# A nanobody against the strands and loops of a DUF2262 protein

A phenylalanine sits next to last in the target's chain, its aromatic ring carried on a strand beside smaller, polar side chains. The target is a DUF2262 domain-containing protein from Flavobacteriaceae, and the binder is a nanobody (VHH) of 114 residues. Every structure and binding outcome here is computed, and none is measured.

Target sequence: MKITKNNLEKEPKLEGSYKIKLTFNDDTVVFRLSPDGASLSDILALANNVANNFNDYKQSATDAIVEDYFDNYNDNWADEDEGYPQLTKEAFISKLTITAINFTSTDLIDVFFNEDGMFGYHTLIAQSYDGETFKDTTMFG

Starting nanobody: DVQLQESGGGLVQAGGSLRLSCAASGSLSRYVSVGWWRQAPGKEREFVARIMGMEKTTLADSVKGRFTISIDSAENTLALQMNRLKPEDTAVYYCFASNEFPYWGQGTQVTVSS

The two are predicted to dock like this:
Amino acid sequence: MKITKNNLEKEPKLEGSYKIKLTFNDDTVVFRLSPDGASLSDILALANNVANNFNDYKQSATDAIVEDYFDNYNDNWADEDEGYPQLTKEAFISKLTITAINFTSTDLIDVFFNEDGMFGYHTLIAQSYDGETFKDTTMFG
Amino acid sequence: DVQLQESGGGLVQAGGSLRLSCAASGSLSRYVSVGWWRQAPGKEREFVARIMGMEKTTLADSVKGRFTISIDSAENTLALQMNRLKPEDTAVYYCFASNEFPYWGQGTQVTVSS
Repeated sequence: MKITKNNLEKEPKLEGSYKIKLTFNDDTVVFRLSPDGASLSDILALANNVANNFNDYKQSATDAIVEDYFDNYNDNWADEDEGYPQLTKEAFISKLTITAINFTSTDLIDVFFNEDGMFGYHTLIAQSYDGETFKDTTMFG
Repeated sequence: DVQLQESGGGLVQAGGSLRLSCAASGSLSRYVSVGWWRQAPGKEREFVARIMGMEKTTLADSVKGRFTISIDSAENTLALQMNRLKPEDTAVYYCFASNEFPYWGQGTQVTVSS
């Protein structure tokens, strides 16, 4: 898979930002590239590396989400009466879906997860500050 | 769409302090990420600091221990407190707020004289 300037769609609401929708097996993911104009080619290299190694990046981002939120779900959000039973780790993972990946520098990657309502329809985000490992997470919503 | 306006830039001696402010036309709590980037003449924009989910603060290594980022929810403003400024901190500083894509302010100039 090769992402080039010519493949990118400009974001009409935001000058200097670009997007492309990619499919990885069953995952449809929007890549958003929001560089300063001087750094688009550098961010393209990072985006291509993520696309060509998507399964590894997906696994790493998912591991970060599991580490921070799996126990929290079972301890604080699970509610059998509301249709949110306690889950195994594997079942928890199966409810996570990557929807978008944002690239804003050569090292900064944000991976956005839909969580199927486990946290009241919040967005879970795995964050990388080195372009390779995900060591931080955020819940937004 | 949100409109962002930076203020508080200026000229300061090395070792001094400045506080930048960013006023937003809509609630900052609606954005996944709010923060600051900067651009020195002839250089690419570089990350300075951000707050994710109104809670998680990250600063670039070059400013850790010297800069602090915060949100004033009552005033709906994002602030960057810059202490022990160095000539290398001279740049135009840009506020941003981001969900699917970032919205940028027009920038405020910070000049640190030696």

Numbering runs sequentially along each chain and follows no antibody scheme. Each variant is made from the best design so far, called the incumbent, and compared with it. The first incumbent is the starting nanobody, which cannot be placed on the target with confidence.

## The flanks of CDR2 and CDR3

For T57A, in CDR2, predicted affinity improves on the incumbent's. The nanobody now takes a definite position, yet its Ala57 makes no lasting contact with the target, so the contacts do not explain the gain. Removing a β-branched side chain may alter how the loop sits. T57A is carried forward.

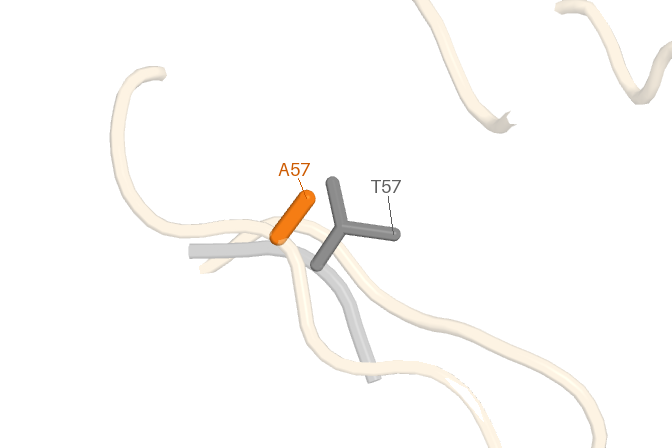
T57A is shown with the old side chain gray and the new one orange; target residues, blue in close-ups, are too distant to appear here. Each close-up shows one of several predicted models, with close polar atoms joined by dashes; the discussion ignores those that don't recur across predictions.

Introduced into the incumbent, Y103V produces essentially no net change in predicted binding. Tyr103 of CDR3 rests against Leu14 in a target loop, whereas valine finds no steady partner. Elsewhere, binder Arg45 gains contact with target Gly37, and binder Val32 loses contact with target Phe112. These shifts may offset one another, or the tyrosine may contribute little. Tyr103 stays.

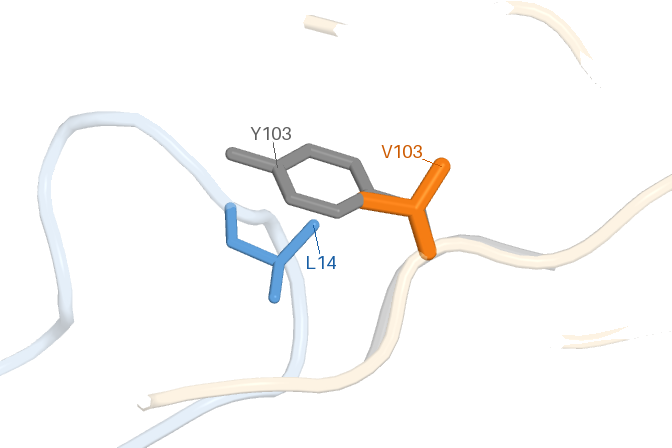
Y103V is shown beside target Leu14.

When introduced into this binder, T58S and N99D severely impair predicted binding. In the incumbent, Thr58 of CDR2 lies against target Tyr129, and Asn99 of CDR3 grazes target Asn102 and Phe140. The variant has no reliable placement. Serine lacks a methyl group that may help cover the tyrosine ring, and aspartate brings a charge near a nonpolar surface. Either could be responsible, and neither is kept.

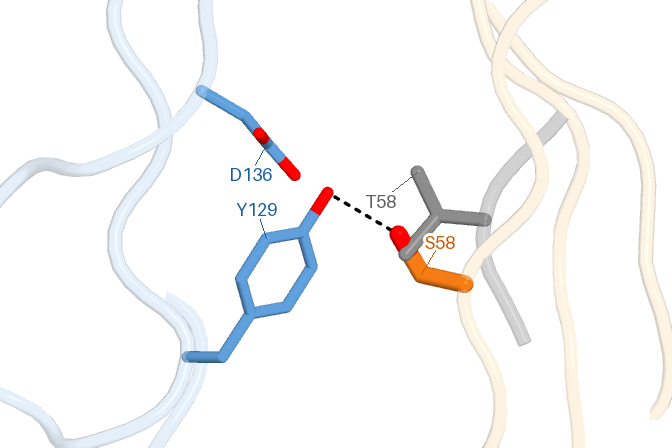
T58S is shown with target Tyr129 and Asp136.

## The aromatic patch and the surface around Arg32

For V32T with G53R, predicted affinity declines steeply from the incumbent's. Val32 of CDR1 meets the target's Phe112 and Phe140, while Gly53 of CDR2 lightly brushes target Thr138 and Phe140. After the changes, no dependable complex emerges. Threonine keeps valine's shape but offers a hydroxyl to an aromatic patch, and arginine may be too large for the space beside the glycine. Both changes are dropped, their effects unresolved.

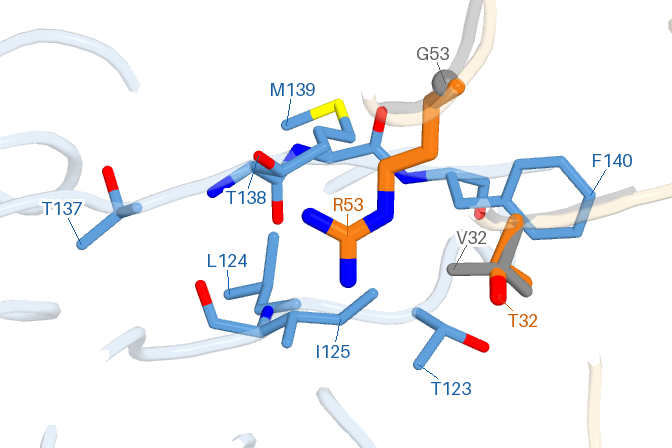
G53R and V32T are laid onto the earlier design's pose, near target residues including Ile125, Thr138 and Phe140.

Made together in CDR3, F101Y and P102Y produce a large loss in modelled binding. Binder Phe101 nestles among target Glu11, Leu14, Ser17, Tyr18 and Arg32, and binder Pro102 leans on target Ser34. The variant's position is too uncertain to yield contacts. An added hydroxyl may fit poorly at 101, while replacing proline both frees the backbone and adds bulk. The incumbent stands.

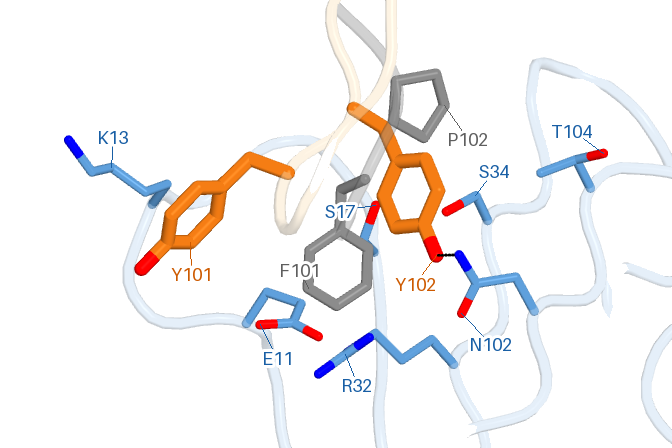
F101Y and P102Y are shown among target residues including Glu11, Ser17, Arg32 and Ser34.

In this binder, P102L and Y103F greatly impair expected binding. The original residues touch target Ser34 and Leu14, respectively, and their replacements leave the nanobody without a convincing placement. Since position 103 tolerates valine, and both variants lacking Pro102 fare badly, loss of the proline is the likelier cause, although it is not tested alone. Neither change is retained.

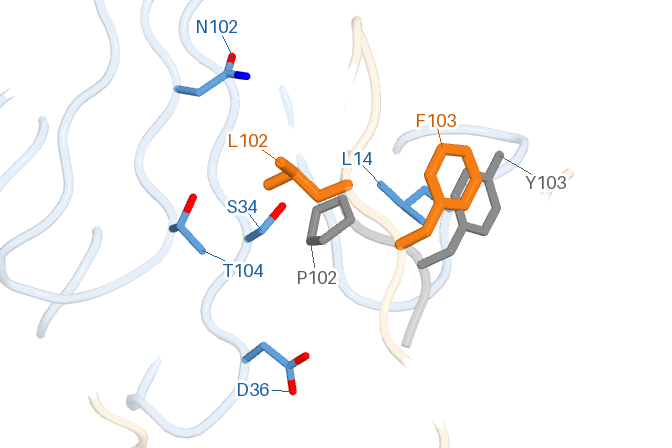
P102L and Y103F are shown with target Leu14, Ser34, Asp36, Asn102 and Thr104.

For F101L, predicted affinity shows no real departure from the incumbent's. Leucine keeps the contacts with target Glu11 and Leu14 and adds Lys13, but gives up Ser17, Tyr18 and Arg32. An aromatic ring therefore seems dispensable here, perhaps because another hydrophobic side chain can still lie along the target loop. With no gain, Phe101 remains.

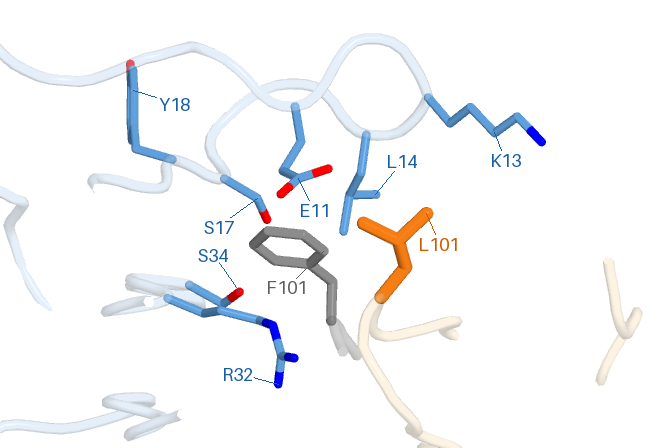
F101L is shown among target residues including Glu11, Lys13, Leu14, Tyr18 and Arg32.

## Polar groups on the target's strands

Introduced into the incumbent, G53N and K56N produce a heavy loss in predicted binding. Before the changes, binder Gly53 just reaches target Thr138 and Phe140, and binder Lys56 forms a salt bridge with target Asp136. Afterwards the complex cannot be modelled with confidence. Crowding at 53 and loss of the charge pair at 56 are both plausible from this variant alone. The pair is set aside.

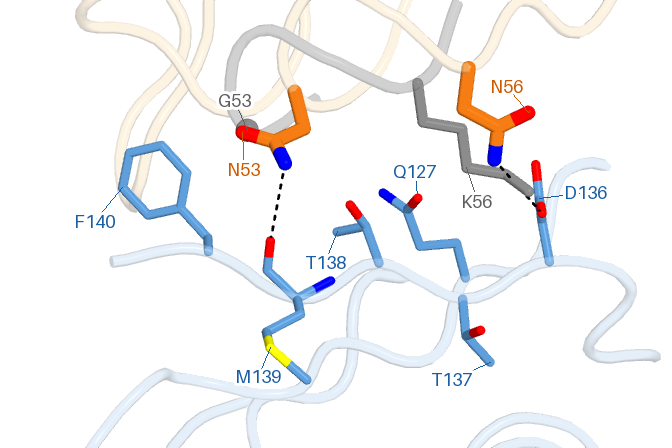
G53N and K56N are shown with target Gln127 and the stretch from Asp136 to Phe140.

When made in CDR3, S98A and E100D improve computed binding. Neither serine nor alanine at 98 holds a contact with the target. Binder Glu100 only rests against target Arg32, whereas Asp100 also forms a salt bridge with it. The shorter side chain appears to position the same charge more suitably, though an indirect contribution from Ala98 cannot be excluded. Both changes pass into the new incumbent.

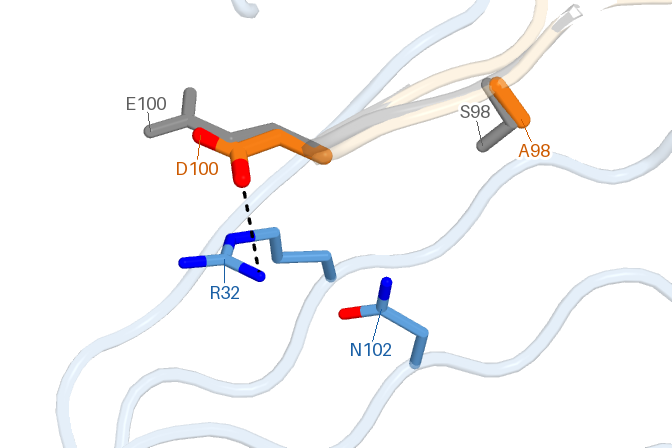
S98A and E100D are shown with target Arg32 and Asn102.

For K56S with N99K, predicted affinity falls far below the incumbent's. In that incumbent, binder Lys56 hydrogen-bonds to the backbone of target Thr137, and binder Asn99 makes a backbone hydrogen bond to target Asn102. The variant finds no trustworthy pose. Serine may be too short to reach the strand, and lysine may disturb the fit at 99. Both charged replacements of Asn99 accompany large losses, but each comes with a second change. The incumbent is unchanged.

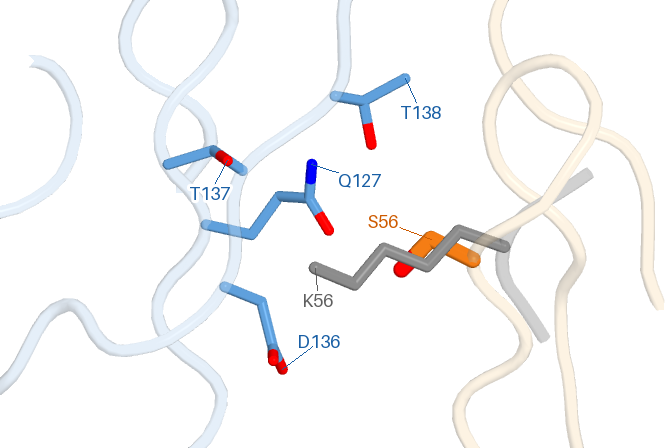
K56S is laid onto the earlier design's pose beside target Gln127, Asp136, Thr137 and Thr138.

Brought into the incumbent, R30M and K56N produce a gain in modelled binding. Met30 of CDR1 only skims target Phe140, as the arginine does. Binder Asn56 preserves the hydrogen bond to the backbone of target Thr137 and adds bonds to Asp136 and Thr138. An amide can both donate and accept, which probably suits this polar stretch. Both changes are carried forward, and suspicion for the earlier loss with G53N and K56N now falls mainly on G53N.

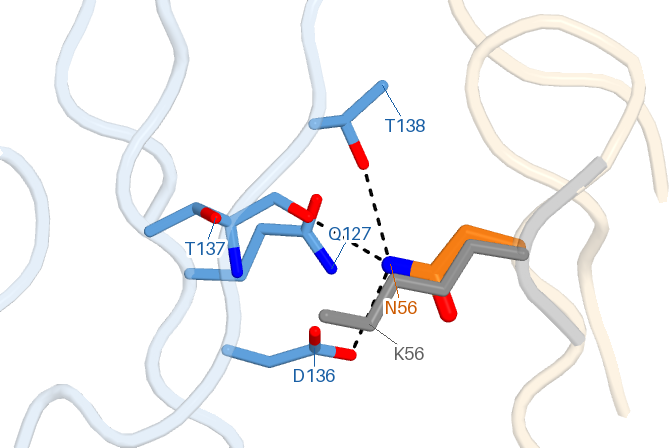
K56N is shown with target Gln127, Asp136, Thr137 and Thr138.

Made alone in this binder, the reversal N56K impairs predicted binding. Lysine still bonds to the backbone of target Thr137, but it merely lies against Asp136, and the hydrogen bond to Thr138 disappears. This variant isolates position 56 and suggests that the amide's hydrogen bonds are worth more here than a positive charge near an aspartate. Asn56 stays.

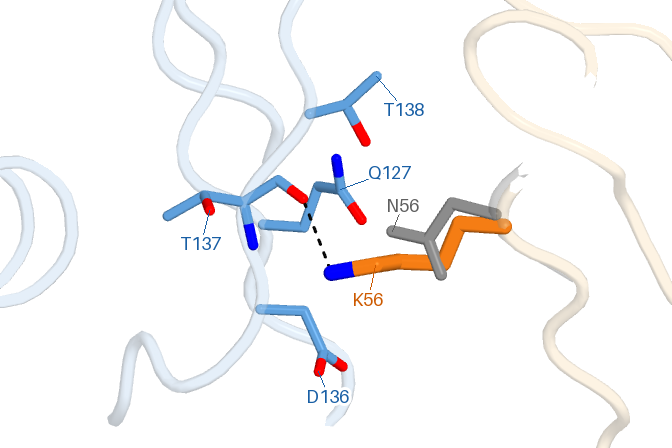
N56K is shown with target Gln127, Asp136, Thr137 and Thr138.

## Around target Phe140, Asp110 and Leu14

For G53A with E55T, predicted affinity rises above the incumbent's. Where binder Gly53 makes only glancing contact with target Thr138 and Phe140, Ala53 sits against Phe140. Position 55 has no stable target partner before or after. A methyl group plausibly fills a small gap that cannot take asparagine or arginine, although Thr55 may share the credit. Both changes are kept.

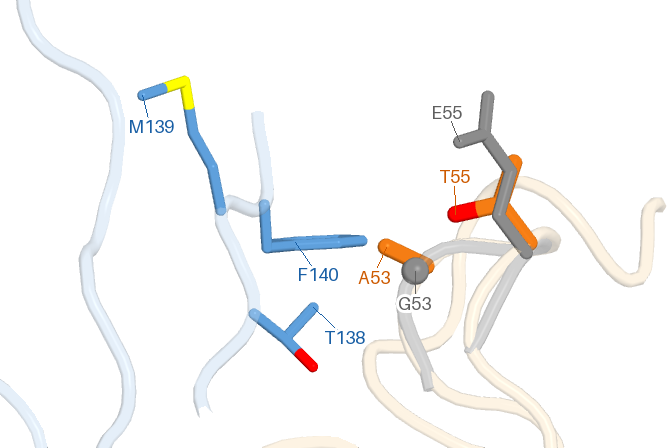
G53A and E55T are shown with target Thr138, Met139 and Phe140.

Introduced together, M30R and R50K produce a large loss in expected binding. Binder Met30 is at the margin of target Phe140, but Arg50 of CDR2 is closely engaged. It lies against target Leu108 and Tyr129, hydrogen-bonds to that tyrosine and forms a salt bridge with Asp110. The variant cannot be placed reliably. Because earlier incumbents accommodate Arg30, R50K is the stronger suspect: lysine keeps the charge but lacks arginine's flat guanidinium group and its spread of donors. Neither change is adopted.

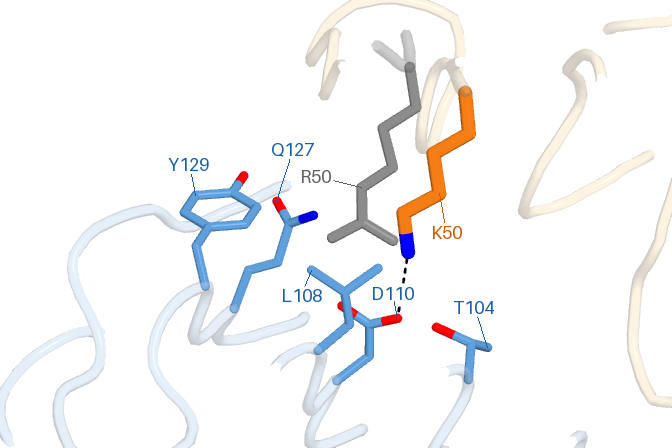
R50K is shown with target Thr104, Leu108, Asp110, Gln127 and Tyr129.

When introduced into this binder, S29R and F101I sharply impair predicted binding. Position 29 of CDR1 scarcely reaches target Phe140 with either side chain. Binder Phe101 contacts target Glu11, Leu14, Ser17, Tyr18, Lys19 and Arg32, of which isoleucine retains only Leu14. The pose shifts, breaking the salt bridge from binder Asp100 to target Arg32 and separating binder Tyr103 from target Leu14. Since leucine is tolerated at 101 in an earlier incumbent, isoleucine's branching near the backbone may be the difficulty, though Arg29 could also contribute. The variant is discarded.

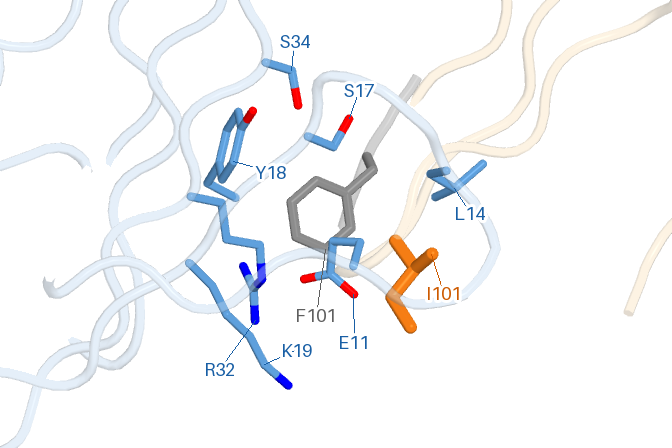
F101I is shown among target residues including Glu11, Leu14, Tyr18, Lys19 and Arg32.

## The interface as a whole

The best design carries R30M, G53A, E55T, K56N, T57A, S98A and E100D. It is predicted to bind far better than the starting nanobody, and its interface is modelled with confidence.

Final nanobody: DVQLQESGGGLVQAGGSLRLSCAASGSLSMYVSVGWWRQAPGKEREFVARIMAMTNATLADSVKGRFTISIDSAENTLALQMNRLKPEDTAVYYCFAANDFPYWGQGTQVTVSS

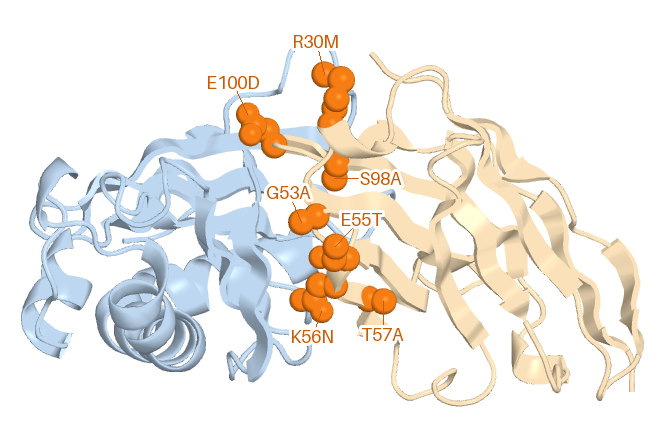
The final complex is shown with the target pale blue, the binder pale orange and the side chains that differ from the start as orange spheres.

The predictions favor compact nonpolar side chains on the target's aromatic patch, with binder Val32 against Phe112 and Phe140 and binder Ala53 against Phe140. Nearby, binder Met52 covers target Ile125, Gln127 and Thr138. Along target Asp136 to Thr138, they favor asparagine over lysine at binder position 56, the best-isolated preference at the interface.

Charge appears most useful where its geometry fits, as with binder Arg50 at target Asp110 and binder Asp100 at target Arg32. Binder Phe47 and Thr58 join Arg50 around target Tyr129. In CDR3, the predictions accept phenylalanine or leucine at 101, beside target Leu14, and favor keeping Pro102 against target Ser34, while 103 is more forgiving. The binder's framework also takes part, with Trp37 on target Thr104 and Ser105 and Arg45 on target Asp36. Its Glu44 lies near the like charge of target Asp42, a possible liability that remains untested.

The predictions discourage larger polar residues at binder position 53, charge at 99, threonine at 32, serine at 56 or 58, lysine at 50, isoleucine or tyrosine at 101, and replacement of Pro102. Each of these warnings comes from paired changes, so it marks a risk without establishing the cause.